# Fitting a minibinder to a putative algal gamma-glutamylcyclotransferase

The chemical problem at this site is that glutamates and glutamines lie close beside aromatic and aliphatic side chains. A binder covering such a surface displaces water from polar and greasy groups alike, and must accommodate both. The target is a putative gamma-glutamylcyclotransferase from Chlorellaceae, possibly just one domain of it. Every structure here was computed, and every verdict on binding came from scoring a predicted interface, not from measurement.

Target sequence: MVVLPSRSGIDLGSERLRHRFTIGWALMTDIFVYGTLQYPEVLRALIGRVPDLTPATLTGYRRYCVSQQVFPAIIPGEADDSVKGYTLYGLNAHEVKVMDEFESEEYVKTAGAVLNAETGRPESVLYYVWHPSLESQLERRSWSPEAFREQHLQAYTKMCIEFAAELRSRAQW

Starting binder: MERRKLRRYSKRSIFAIIIALVTNIEALRKMLLTGDYSEEEAREVIEKIEKYIEKLEEMLEDYMEER

Predicted starting complex, target first:
């Protein structure tokens, strides 16, 4: 059985690469994030760490503001549309469950590929696409990462801390 | 396997509106305590508060529906 090499965030020396292959790739997940999950403060609040991350681009999608919310969403666009964000590497099953609960039913977890901005190579990832039934909640204006960071990140991080604490208080968490 | 009606708003979305509301209330409180604001600035914050309250009421009605 031929196991494909792992990507980013792992020292590619033979010992670490061999260890990754032995443990198996199905236990770890790479997720492309394009909105509020790209900020270290939010990641620490939700999953308790900042995963290794690399700038990446998802083609074929557009990113919009969600009506009366500070967070964005993507939906399919034209082939030459793209969304800049980051690939988070090596998320464990619990961390993915936390992200799935955070994005909830408003998003559909989707498989695809992004271009790694540092290597120029495609990478298989998961990402969250706005649920098609809820498209009427989107405003047809682009979401600004800079405006979010300047105006909303601190309060949003506090919300994420409270969200994570409530989640941990449940019996199955 | 149960089929459920899709909620229009998640718990995260509701939390985000609550934080936005609190943030604007704190902004208004600061304006009142310092006096450092224009009428236009105060009106804009009050209008945001009113819109967030209306949104929160809508979101809670949707979230509280049986599924």
């Amino acid at each position: 059985m031929v196991v494909l090499p792992s990507r980013s965030g792992i020292d590619l020396g033979s010992e670490r690469l061999r260890h990754r292959f032995t443990i198996g790739w199905a236990l770890m997940t790479d997720i492309f994030v394009y909105g509020t999950l790209q900020y270290p403060e939010v990641l620490r609040a939700l999953i308790g760490r900042v995963p290794d991350l690399t700038p990446a681009t998802l083609t074929g999608y557009r990113r919009y503001c969600v009506s009366q919310q500070v967070f964005p969403a993507i939906i399919p666009g034209e082939a030459d549309d793209s969304v800049k964000g980051y690939t988070l590497y090596g998320l464990n099953a619990h961390e993915v469950k936390v992200m799935d609960e955070f994005e909830s039913e408003e998003y559909v977890k989707t498989a695809g590929a992004v271009l790694n901005a540092e290597t120029g190579r495609p990478e298989s990832v998961l990402y969250y696409v706005w649920h098609p039934s809820l498209e009427s909640q989107l405003e047809r204006r682009s979401w600004s990462p800079e405006a979010f960071r300047e105006q909303h990140l601190q309060a949003y991080t506090k919300m994420c801390i409270e969200f994570a604490a409530e989640l941990r208080s449940r019996a199955q968490w | 396997m149960e089929r459920r009606k899709l909620r229009r708003y998640s718990k995260r979305s509701i939390f985000a509106i609550i934080i936005a509301l609190v943030t604007n209330i704190e902004a208004l409180r600061k304006m009142l305590l310092t006096g450092d604001y224009s009428e236009e600035e105060a009106r804009e914050v009050i209008e945001k508060i009113e819109k967030y309250i209306e949104k929160l009421e809508e979101m809670l009605e949707d979230y509280m529906e049986e599924r």

The 67-residue binder had an N-terminal loop followed by two helices. Each step was compared with the incumbent, the best design up to that point. Edited residues always belong to the binder, and the partners they touch belong to the target.

## The N-terminal loop and the helix faces

Step 1 combined L6Y and S10K in the binder's loop. L6 had rested against the target's E105, H131 and L134, while S10 hydrogen-bonded to E106. The variant was far inferior by the score. It could not be placed reliably on the target, so neither its contacts nor the share due to each edit could be established.

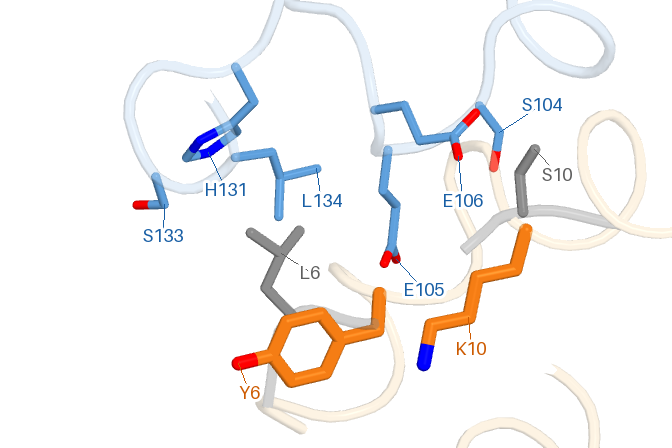
L6Y and S10K overlaid on the earlier complex near target E105, E106, H131 and L134, with old side chains gray, new ones orange and target residues blue. The close-ups each come from a single predicted structure, whose polar contacts are dashed; some don't hold up in repeat predictions, and the text doesn't count them.

Step 2 made A16S in helix 1, where alanine had only grazed Q69, F71 and M159. Predicted affinity was essentially unchanged. The serine hydrogen-bonded to Q69 and the V70 backbone and lay against F71, but binder F15 lost contact with target F163, possibly offsetting the gain. The edit was not kept.

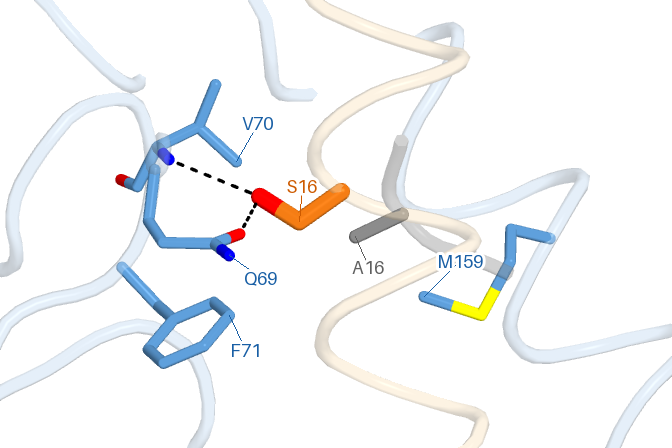
A16S beside target Q69, V70, F71 and M159.

Step 3 introduced Y52N in helix 2, replacing a tyrosine with no consistent partner. The modelled interface improved, and the variant became the incumbent. N52 hydrogen-bonded to Q68 in a target loop, plausibly because a short amide suits pairing with glutamine. Binder R12 also rearranged, trading its bond to Y156 for bonds to the F102 and E103 backbone and a salt bridge with E106, so the benefit may not have been purely local.

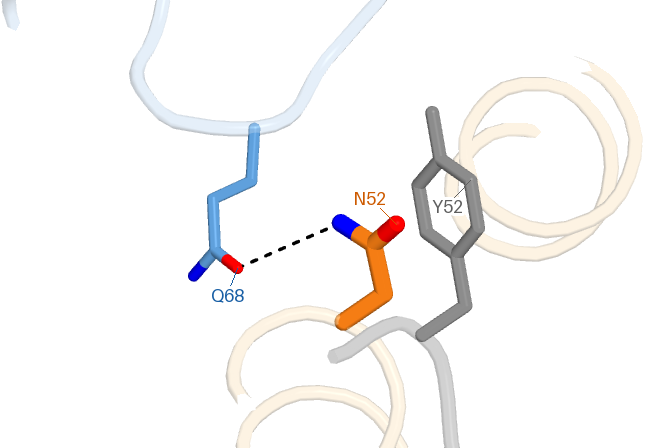
Y52N beside target Q68.

Step 4 tried A20L in helix 1, where alanine had scarcely reached Q68 and V70. The calculation favored it, and it was carried forward. Leucine settled against Q68, Q69 and V70, probably covering surface that a methyl group left open. Even glutamine offers methylene groups for such packing.

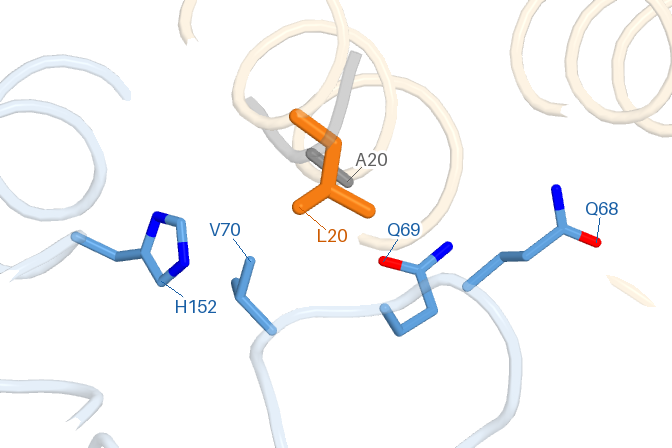
A20L with target Q68, Q69, V70 and H152.

Step 5 made K55L in helix 2, where lysine had leaned on Q68. Predicted affinity decreased. Leucine still touched Q68, but binder L20 no longer did, and binder R12 lost its bond to the E103 backbone. The branched side chain may have shifted the fit of the helices.

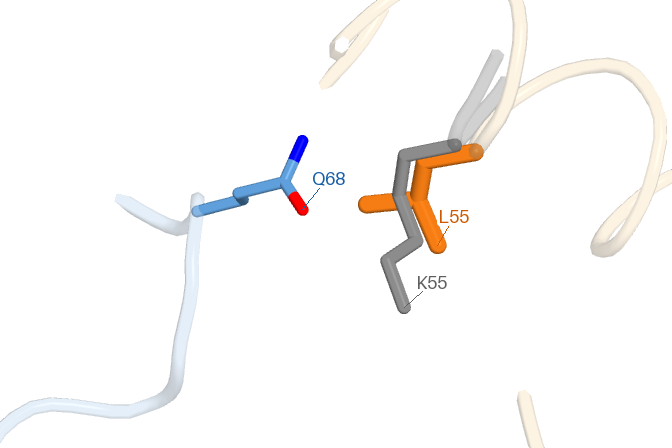
K55L beside target Q68.

## Around the beginning of helix 1

Step 6 tested R12H. The arginine had lain against F71 and F102, bonded to the E103 backbone and formed salt bridges with E103 and E106. The modelled interface deteriorated. Histidine kept the aromatic contacts, touched M159 and hydrogen-bonded to Y156, but made no salt bridges. Being shorter and mostly neutral, it presumably could not satisfy the glutamates.

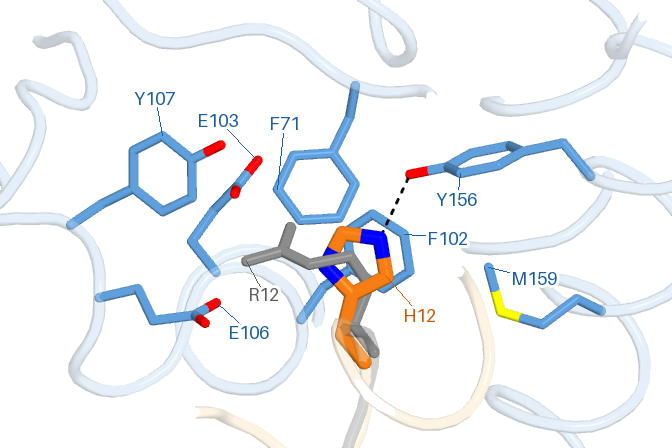
R12H among target F71, F102, E103, E106, Y156 and M159.

Step 7 paired K11Y with F15V in helix 1. K11 had touched F163 and formed a salt bridge with E166, though near the like charge of R170; F15 had contacted M159 and F163. The score hardly moved, and the incumbent stayed. Y11 lay on M159 and F163, while V15 retained only M159. Tyrosine may have supplied packing that valine gave up.

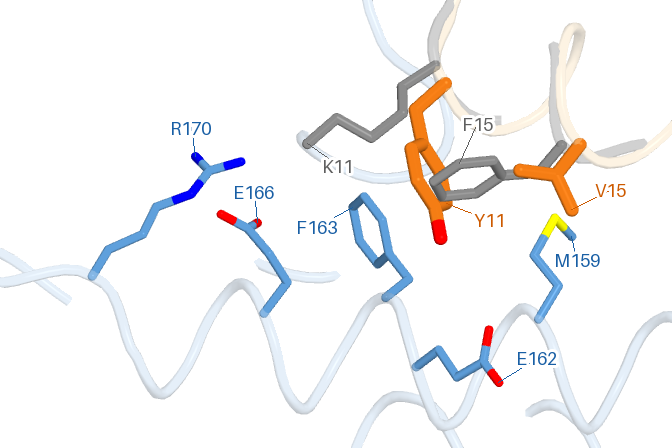
K11Y and F15V facing target M159, F163, E166 and R170.

Step 8 made S10W, replacing the loop serine whose backbone and hydroxyl both bonded to E106. The calculation strongly disfavored it. Tryptophan merely brushed F163 and E166, and binder L6, R7 and R8 lost contacts with E105 or L134. A bulky residue here seemed to dislodge the loop, which could also account for step 1.

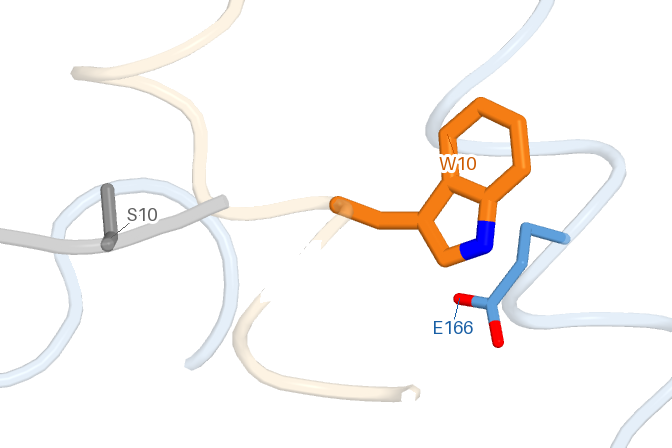
S10W near target E166, with the old binder overlaid on the new complex.

Step 9 introduced R12D, reversing the charge of the residue that bridged E103 and E106. Predicted affinity fell sharply, and no trustworthy binding arrangement emerged. Aspartate would probably be repelled by the glutamates, consistent with the milder penalty for histidine.

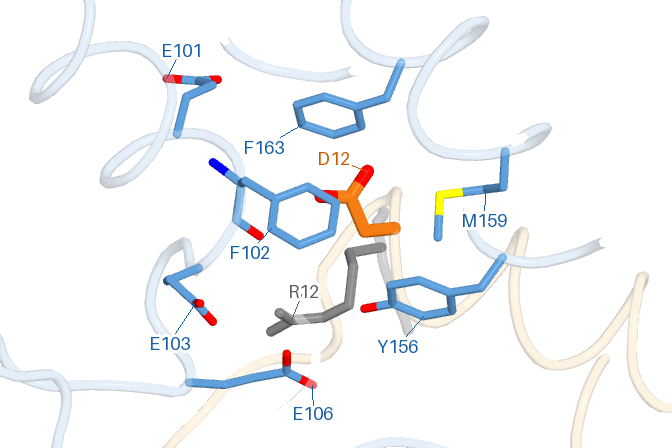
R12D overlaid on the earlier complex near target F102, E103 and E106.

Step 10 combined S13D in helix 1 with K55Y in helix 2. S13 had touched F71 and hydrogen-bonded to E106 and, through its backbone, Q69; K55 had rested on Q68. The pair was far inferior by the score. The model gave no dependable placement. An acid beside E106 was a plausible cause, but the tyrosine could also have contributed.

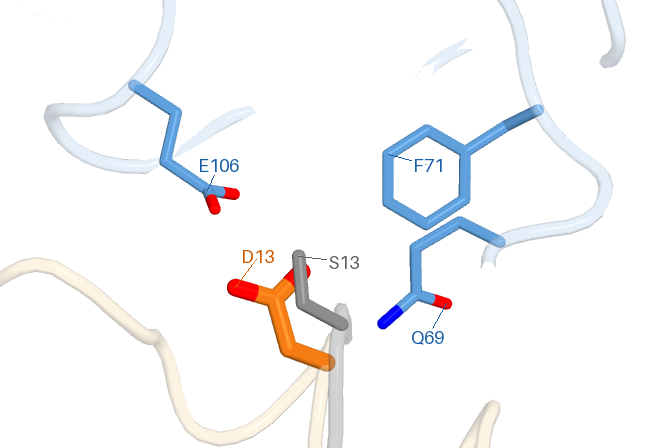
S13D near target Q69, F71 and E106.

## The C-terminal end and the two helices

Step 11 made R67E at the binder's C-terminus, which in the incumbent only skimmed E105. The calculation was indifferent, and the edit was dropped. Glutamate found no lasting partner, suggesting that this charge lay too far out to matter.

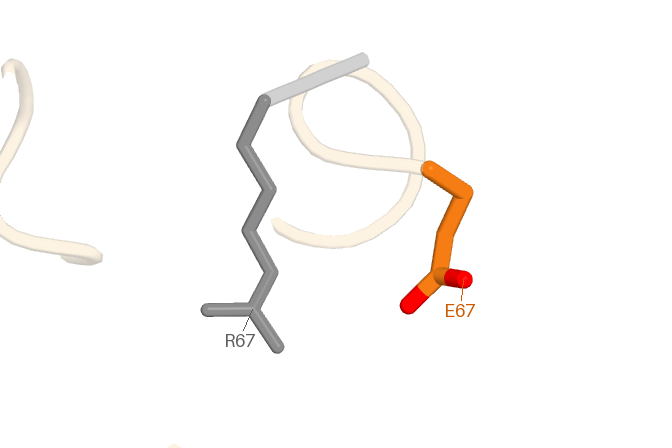
R67E, with the old binder overlaid on the new complex and no target residue close enough to draw.

Step 12 returned to A16S, now with N52 and L20 present and the alanine resting on F71. Predicted affinity increased, and the edit joined the incumbent. Serine kept the F71 contact and hydrogen-bonded to Q69, while binder R12 gained packing against E103. The intervening edits may have seated the helix so that the hydroxyl paid off, showing why a neutral edit can merit retesting.

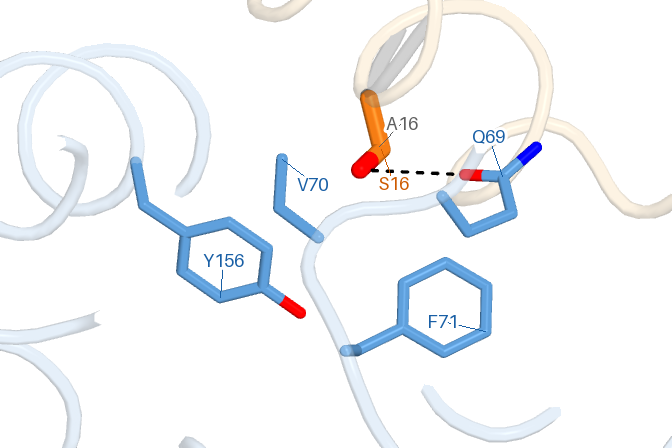
A16S with target Q69, V70, F71 and Y156.

Step 13 tried K51Q in helix 2, where lysine had made a backbone hydrogen bond with Q68. The modelled interface was about as good as before. Q51 was almost out of contact, but binder N52 gained a backbone bond to Q68, perhaps compensating. K51 stayed.

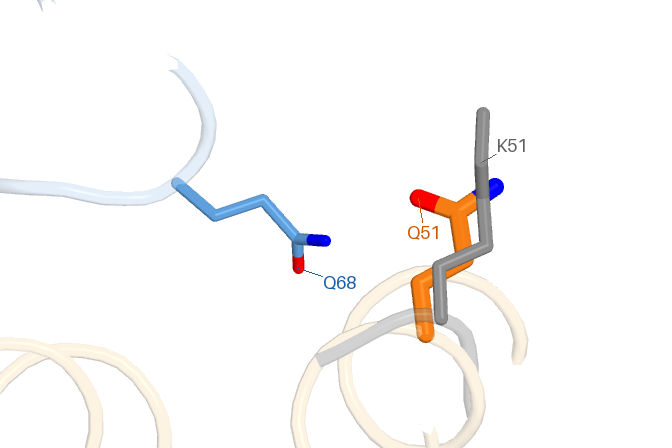
K51Q beside target Q68.

Step 14 made M64L late in helix 2, at a position without a regular partner. Predicted affinity held level. Leucine likewise stayed clear of the target, and although binder R4 lost a salt bridge with E105, no cost was evident. The edit was set aside.

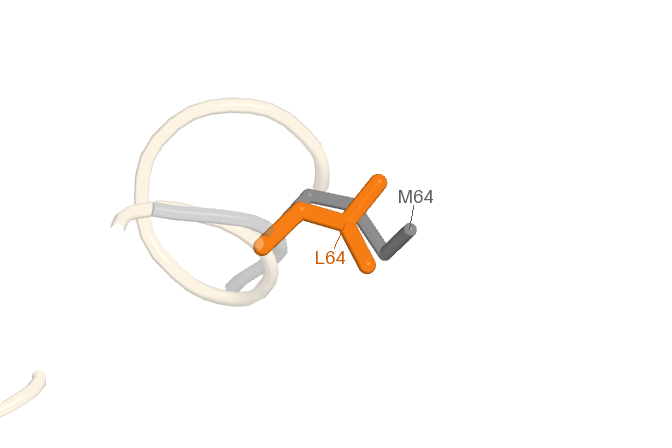
M64L, with no target residue close enough to draw.

Step 15 combined K51Q and M64L, replacing the lysine bonded through its backbone to Q68 and the unengaged methionine. The score again showed no real difference, so neither was adopted. Q51 kept the backbone bond and L64 remained unengaged, suggesting that neither side chain contributed much.

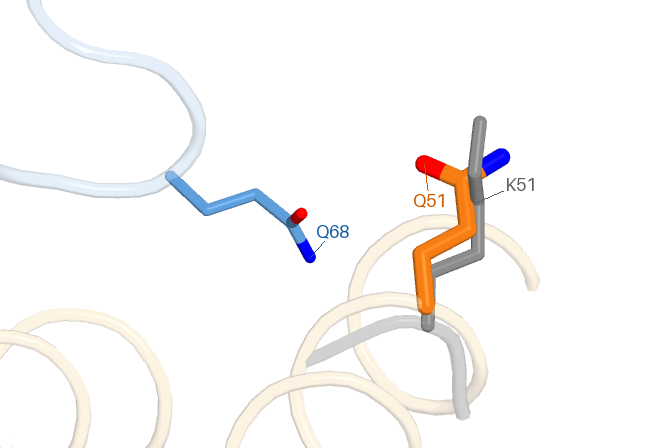
K51Q, from the paired edit, beside target Q68.

Step 16 paired F15L in helix 1 with M59A in helix 2. F15 had lain on M159, and M59 had only just reached Q69. The variant was superior by the score, and both edits were carried forward. L15 kept the M159 contact, A59 had no stable partner, and some contacts elsewhere disappeared. The contacts did not explain the gain, and neither edit could be credited alone.

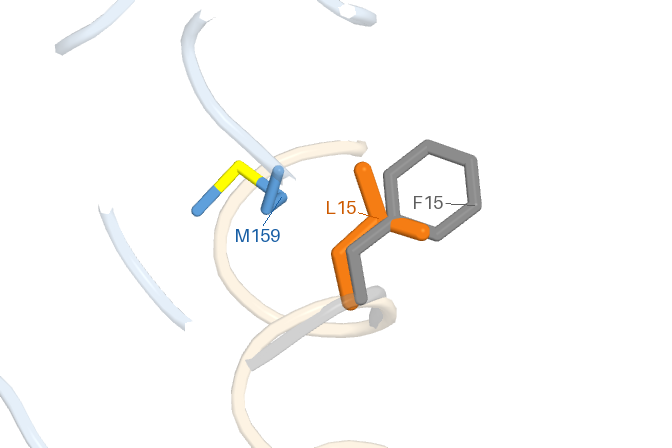
F15L against target M159.

## Where the loop meets helix 1

Step 17 combined R8W and S13L. R8 had touched L134 and bonded through its backbone to Q137; S13 had engaged Q69, F71 and E106. The modelled interface deteriorated greatly. W8 made no sustained contact, while L13 kept Q69 and F71 but lacked the bond to E106. Either loss could have been responsible.

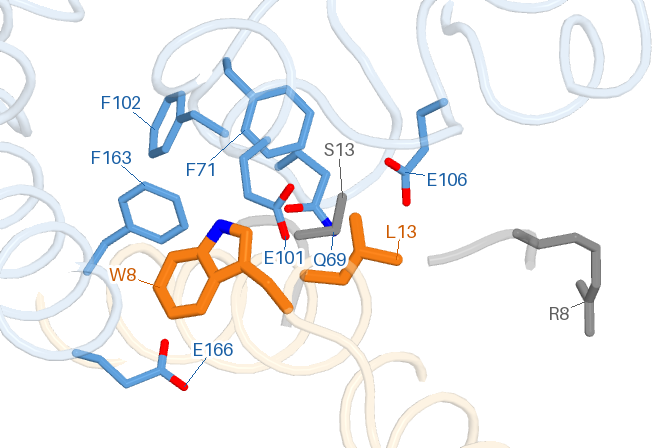
R8W and S13L with target Q69, F71, E106 and F163.

Step 18 made R7I and S13R. R7 had formed a backbone bond with E105, and S13 still held its bond to E106. The pair was heavily disfavored by the calculation. R13 formed a salt bridge with E106 and bonded to Q137, while I7 took over the E105, H131 and L134 surface from binder L6. These new contacts may have come at the price of a displaced loop, though the edits could not be separated.

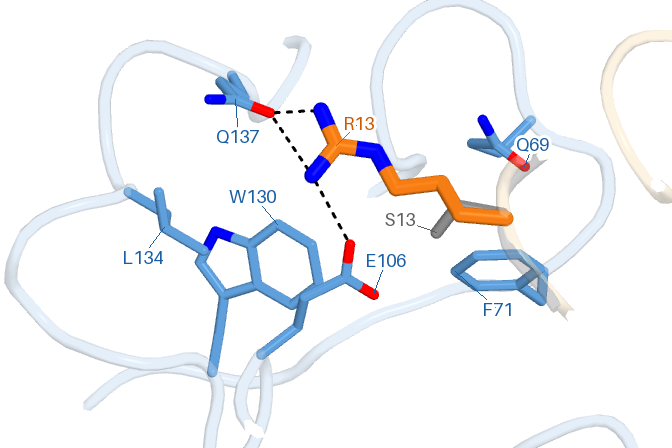
S13R among target Q69, F71, E106 and Q137.

Step 19 tested Y9F in the loop, where tyrosine had lain against Q137. Predicted affinity was much the same, and Y9 was retained. Phenylalanine made the same contact, suggesting that the hydroxyl added little.

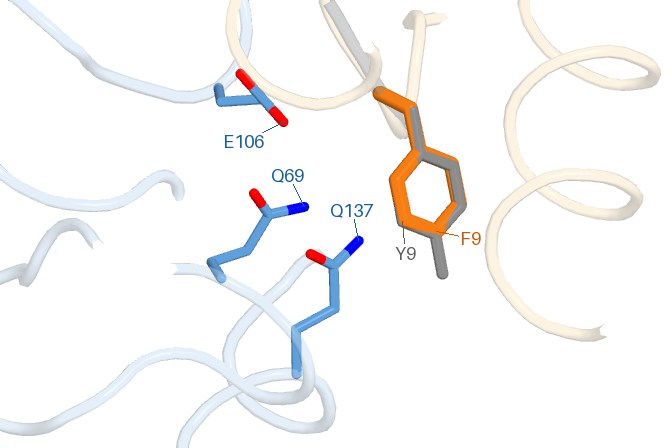
Y9F near target Q69, E106 and Q137.

## What this target wants from a binder

The best design came from step 16 and carried F15L, A16S, A20L, Y52N and M59A. It was far superior to the start by the score, with a confidently predicted interface.

Final binder: MERRKLRRYSKRSILSIIILLVTNIEALRKMLLTGDYSEEEAREVIEKIEKNIEKLEEALEDYMEER

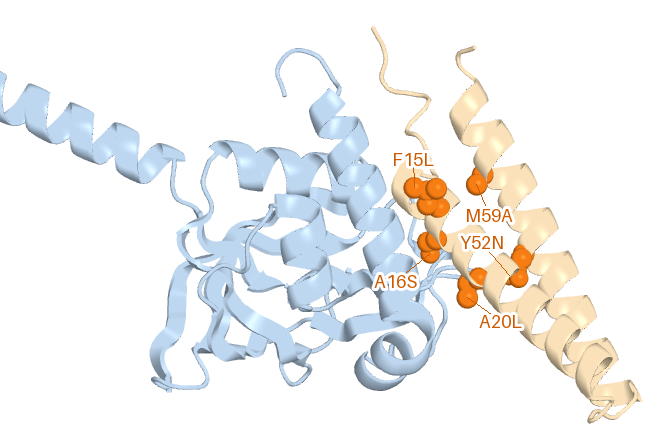
The whole final complex, with the target pale blue, the binder pale orange and side chains that differ from the start as orange spheres.

The predictions favor a long, positively charged side chain at binder position 12, where arginine lay against target F71 and F102 and paired with E103 and E106. They favor small hydroxyl residues at binder positions 10 and 13 to bond with E106, although position 13 was never edited alone. Along the target's Q68–V70 loop, they favor serine at binder position 16, leucine at 20, asparagine at 52 and lysine at 55.

Hydrophobic contacts completed the modelled interface, with binder L15 on target M159, I19 on A155 and Y156, and L6 on H131 and L134. Binder positions 9, 51, 64 and 67 tolerated the edits tried.

The calculations argue against bulk at binder position 10, histidine or an acid at 12 and leucine at 55. More tentatively, they argue against replacing the serine at 13, even with a residue that offers a new salt bridge.